Redesigning a minibinder for a Priestia GNAT acetyltransferase

The target is a GNAT family acetyltransferase from Priestia.

Target sequence: MNIQTFNAVYSIMEAAFPPSERRTREGQLKLLNHEQYSIKTKENENGDIVAFLASWQFPSFSFIEHIAVSSSCRGQGLGKLLIHDHLQSTNKPTILEVEPCCDDTTERRIRFYENLGFHKNDFPYMQPPLQKGEDFIPLDIMSTPSLLNDSEFSTIKEQLFREVYKLQ

Starting minibinder: METVRVYRVETSDGAINLIVKRDAQGRFRTFMRGVALPNGKLVEVAEPVATLAEAREALRAFVREYFPDAAKDGDGFLTEV

Modelled complex:
Amino acid sequence: MNIQTFNAVYSIMEAAFPPSERRTREGQLKLLNHEQYSIKTKENENGDIVAFLASWQFPSFSFIEHIAVSSSCRGQGLGKLLIHDHLQSTNKPTILEVEPCCDDTTERRIRFYENLGFHKNDFPYMQPPLQKGEDFIPLDIMSTPSLLNDSEFSTIKEQLFREVYKLQ
Amino acid sequence: METVRVYRVETSDGAINLIVKRDAQGRFRTFMRGVALPNGKLVEVAEPVATLAEAREALRAFVREYFPDAAKDGDGFLTEV
Repeated sequence: MNIQTFNAVYSIMEAAFPPSERRTREGQLKLLNHEQYSIKTKENENGDIVAFLASWQFPSFSFIEHIAVSSSCRGQGLGKLLIHDHLQSTNKPTILEVEPCCDDTTERRIRFYENLGFHKNDFPYMQPPLQKGEDFIPLDIMSTPSLLNDSEFSTIKEQLFREVYKLQ
Repeated sequence: METVRVYRVETSDGAINLIVKRDAQGRFRTFMRGVALPNGKLVEVAEPVATLAEAREALRAFVREYFPDAAKDGDGFLTEV
């Protein structure tokens, strides 16, 4: 990835995520050096980057950490296209975090992932913060192609906490 | 591409290597990689340039923009490795 692409992606990320759910610019830039981490993008007709999917590839699963579409291009199916392309690129289970269902917006987001083959798991889960001084956030884990059992969930959580969130 | 120079820069969250490579056309390309990830992917930090001096200036500009604390005391932050 080059620096121009990074800048475009980080601008979308800053607009879409609160500080606890994203890294600093410096931390995010250094993350691009990780072999397990990658960002895929979508462009508009002018070649501007308007959407991205940031993911981790682990030995037994993939993890979608961030997905966002620029406000100027929402409603065009770019989020679905990014997820579809990601799922086609791997034969491993895919994991993501979502806000728990509490209103129409969160319900529509969960249904969106369900229509793409994800299942909402009932394990209690708290997302660690990506920046100092931010709080843990209660989220739900969704997985495809199936629900996780206790052993799978425990293993995935341990690896996310160690590798993505840098906890011990 | 052939590695021509490696510089080390101390940042607030660990050191980075800034790497100058020469391509088959003789142009100089510039990259970043965190020292903690010695086998990690390279990030290209500027367009290719014609001279090593231009490549070093591109690296200084990159550090000033993305790691300003490392550049706070002037332009002496590139340490050749």

All structures and binding effects described here are computed, not measured.

The first design makes the replacement L37→H in a binder loop, and predicted binding is stronger. Histidine rests against target N33 and H34 just as leucine did, while binder K41 loses a hydrogen bond to the H34 backbone. A polar ring may suit these polar neighbors better than a hydrocarbon does, although no new contact accounts for the gain. This design becomes the current lead.

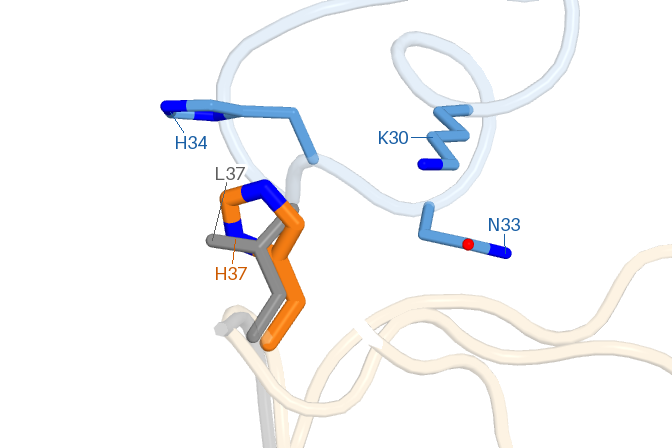
L37→H beside target K30, N33 and H34, with the old side chain in gray, the new one in orange and target residues in blue. The close-ups each come from a single predicted structure, whose polar contacts are dashed; the text goes by what most predictions agree on, which may be fewer bonds.

The loop replacement K41→P is predicted to be advantageous. Lysine touched target N33 and E35 and made hydrogen bonds to N33 and the Y37 backbone. Proline keeps only contact with N33 and a backbone hydrogen bond to it. Since contacts are lost, the benefit may come from the proline ring stiffening the loop. P41 joins H37 in the current lead.

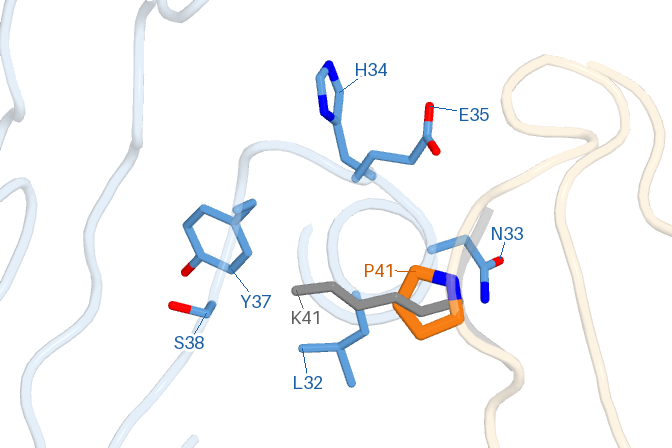
K41→P near target N33, H34, E35 and Y37.

In the binder's third strand, G34→L is predicted to be neutral. The backbone hydrogen bond to target N33 persists, and the added side chain lies against K30 and N33. However, binder D13 and G14 lose their backbone hydrogen bonds to K30, and H37 loses contact with N33. Gains and losses plausibly cancel, and the current lead is unchanged.

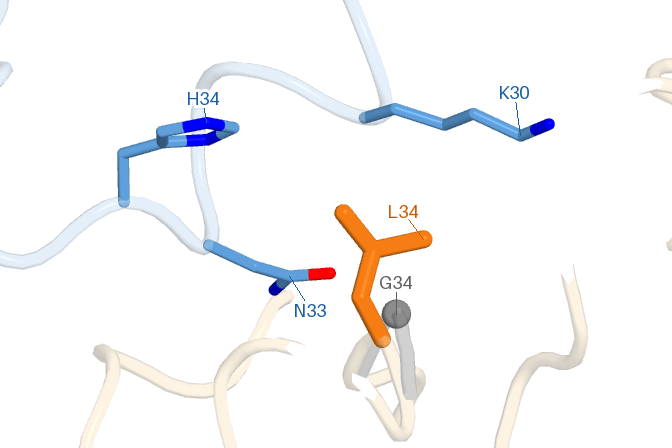
G34→L with target K30, N33 and H34.

The loop replacement F67→N is predicted to be severely damaging. Phenylalanine covered target E26, L29 and K30, whereas asparagine only grazes E26. A large ring can bury both the leucine and the hydrocarbon stems of the charged residues, which a small amide cannot. A new salt bridge from binder D13 to K30 apparently fails to compensate, and F67 stays.

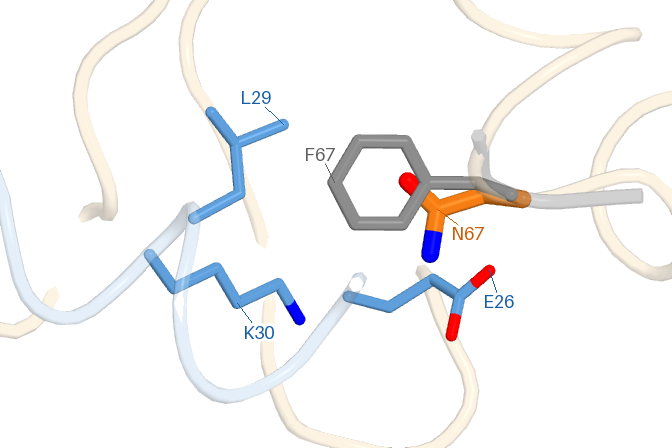
F67→N facing target E26, L29 and K30.

A design combining T11→I, G34→L and N39→H is predicted to bind better. Loop residue T11 touched and hydrogen-bonded to target K30, which isoleucine only brushes. L34 now lies against K30 and keeps the backbone bond to N33, while loop position 39 remains marginal to target E35. Binder D13 and G14 give up their backbone bonds to K30, and D13 forms a salt bridge with it. This rearrangement around the lysine may help, but no single replacement can be credited, and G34→L alone made no difference. All three enter the current lead.

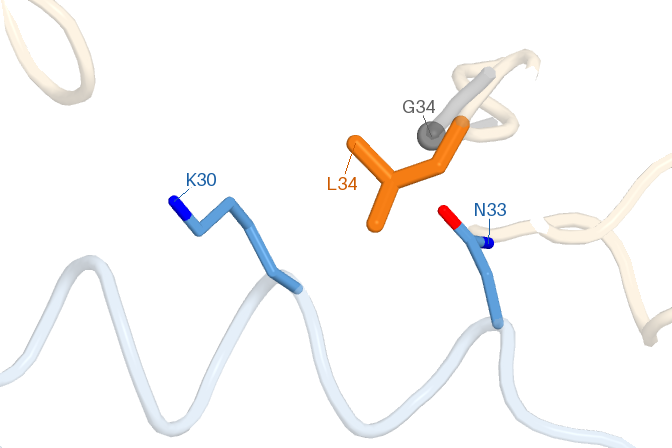
G34→L, one of the combined replacements, against target K30 and N33.

Shortening a loop side chain with E47→D is predicted to be tolerated. Either acid makes only glancing contact with target Q4, so side-chain length probably matters little here. The current lead keeps E47.

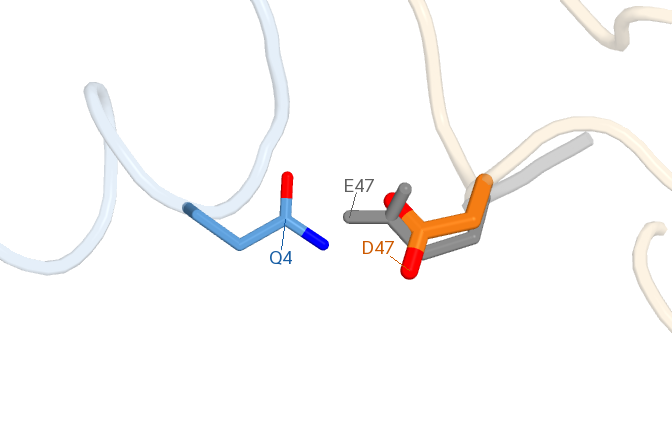
E47→D near target Q4.

With the charge reversal E44→K, predicted binding is much weaker. This loop glutamate paired its backbone with target M1 and I3 and leaned on N2. Lysine instead forms a backbone hydrogen bond and a salt bridge with target E43, and binder E65 loses its bonds to R25. The change of partners suggests that the binder has shifted to a different pose. The replacement is discarded.

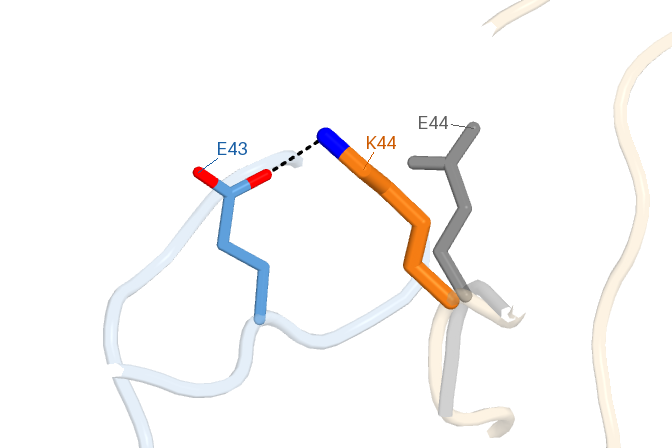
E44→K with target E43, the old binder laid onto the new pose.

Together, L34→Q, L42→E and E47→I are predicted to destabilize the complex. Glutamine preserves the contacts of L34 and adds a hydrogen bond to the backbone of target K30. Loop positions 42 and 47 remain peripheral, the former near target M1 and N33 and the latter near Q4. The contacts do not explain the decline or single out a cause, and none of the three is kept.

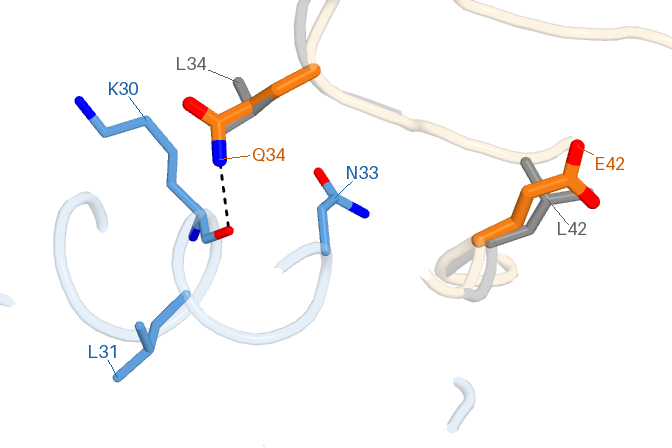
L34→Q and L42→E near target K30, L31 and N33.

The third-strand replacement M32→W is predicted to be strongly deleterious. Methionine lay against target L29 and made a backbone hydrogen bond to N33. Tryptophan spreads over L29, K30 and N33, but that bond disappears, as does the backbone bond between binder E65 and target R25. The rigid, bulky ring may keep the strand from seating properly. M32 is retained.

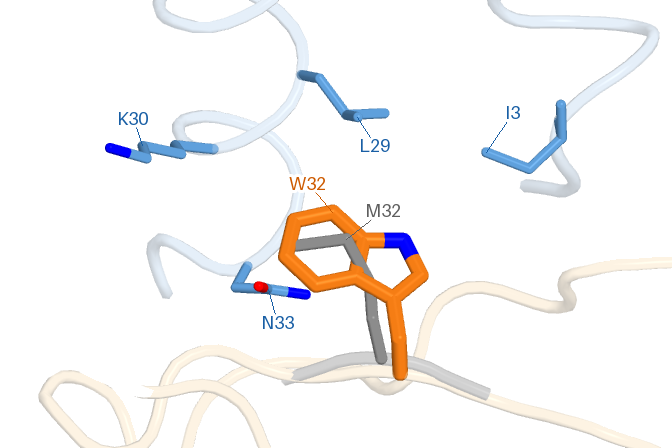
M32→W among target I3, L29, K30 and N33.

The design carrying E44→T is predicted to bind far worse. Threonine preserves the backbone pairing with target M1 and I3 and the contact with N2, so the local contacts offer no explanation. As with lysine, binder E65 loses its bonds to R25. Both replacements remove a negative charge, which may help position the binder, perhaps by attraction to the target's amino terminus. The current lead keeps E44.

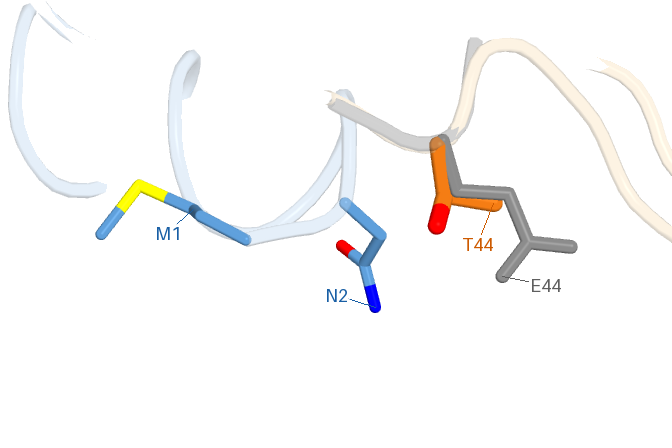
E44→T beside target M1 and N2.

Predicted binding is weaker with M32→H. The backbone hydrogen bond to target N33 survives, but contact with L29 is lost. Taken with the tryptophan result, this suggests that the site needs a flexible, nonpolar side chain that reaches L29 without crowding the strand. Methionine again stays.

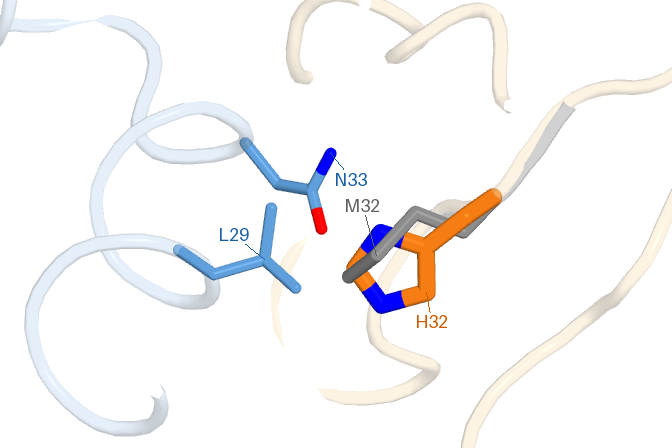
M32→H with target L29 and N33.

The replacement H39→D is predicted to be neutral. Both residues only skim target E35, probably too loosely for repulsion between the acids to matter. H39 remains in the current lead.

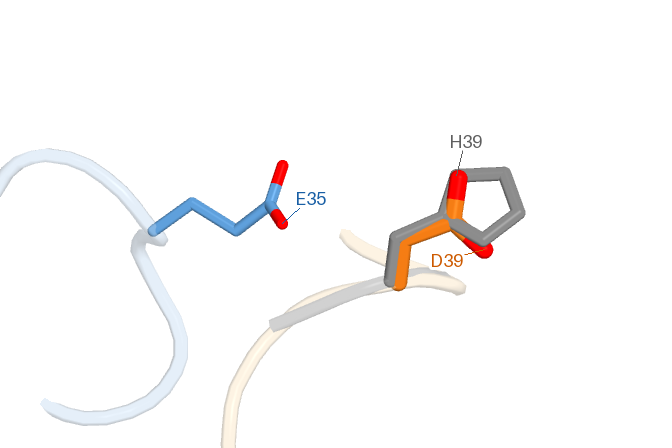
H39→D near target E35.

In the binder's first helix, E65→H leaves predicted binding essentially unchanged. Glutamate made a salt bridge and a backbone hydrogen bond with target R25, while histidine has no persistent target contact. These bonds therefore seem dispensable, and their loss in the position 44 designs was more likely a symptom than the cause. With nothing gained, E65 is kept.

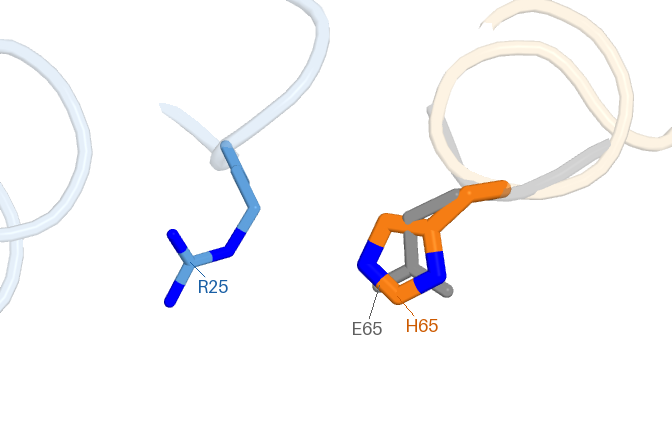
E65→H opposite target R25.

The combination of L34→D, H37→I and P41→K is predicted to be damaging. Positions 34 and 37 keep their target partners, and K41 regains its wider network with target N33, H34, E35 and Y37. Binder I11 and D13 also gain contacts with K30, and S12 a hydrogen bond to E26. The added contacts do not explain the decline. It is consistent with the earlier preference for histidine at 37 and proline at 41, though D34 may also contribute. The current lead stands.

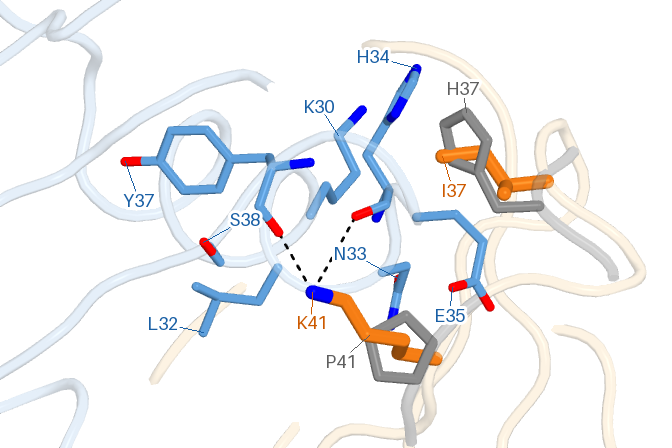
P41→K and H37→I near target N33, H34, E35 and Y37.

A design with L34→K, H37→N and Y66→H is predicted to destabilize the complex greatly. No reliable binding arrangement emerges, so its contacts cannot be described. In the current lead, Y66 in the first helix covers target I3, R25 and L29 and hydrogen-bonds to N7, a role the smaller histidine may not fill. Lysine at 34 could also repel target K30, and asparagine at 37 offers less surface to N33 and H34. These possibilities cannot be separated, and all three replacements are dropped.

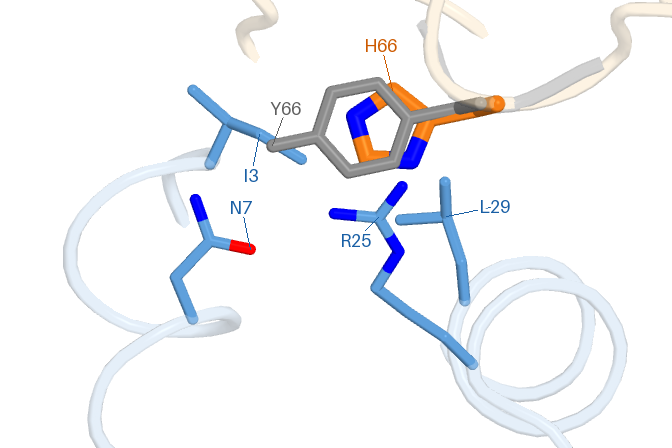
Y66→H with target I3, N7, R25 and L29, the variant laid onto the earlier design's pose.

The best design overall carries T11→I, G34→L, L37→H, N39→H and K41→P. It is predicted to bind far better than the starting minibinder, with a confidently modelled interface.

Final sequence: METVRVYRVEISDGAINLIVKRDAQGRFRTFMRLVAHPHGPLVEVAEPVATLAEAREALRAFVREYFPDAAKDGDGFLTEV

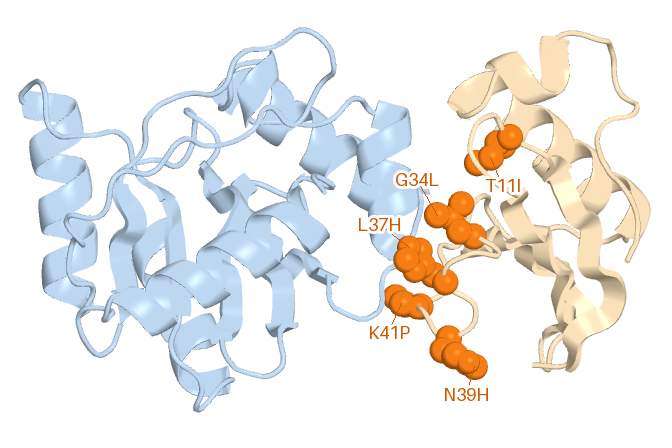
The final complex, with the target in pale blue, the binder in pale orange and side chains that differ from the start as orange spheres.

The predictions favor a binder that covers the helical surface around target I3 and L29 with nonpolar side chains. Binder F67 and M32 have the clearest support, calling for a large aromatic ring and a flexible hydrophobic chain, respectively. F62 and Y66 cover the same patch, although F62 was never replaced and Y66 never alone. Around target N33, the favored arrangement combines backbone hydrogen bonds from binder positions 32, 34 and 41 with histidine at 37 and proline at 41. Glutamate is preferred at 44, where the binder's backbone pairs with the start of the target chain.

Positions 39, 47 and 65 tolerate the single replacements tried, and 34 accepts glycine or leucine. The predictions argue against a small polar residue at 67, tryptophan or histidine at 32, and lysine or threonine at 44. They also caution against judging a design by added hydrogen bonds or salt bridges, since several designs gain them and are still predicted to bind worse.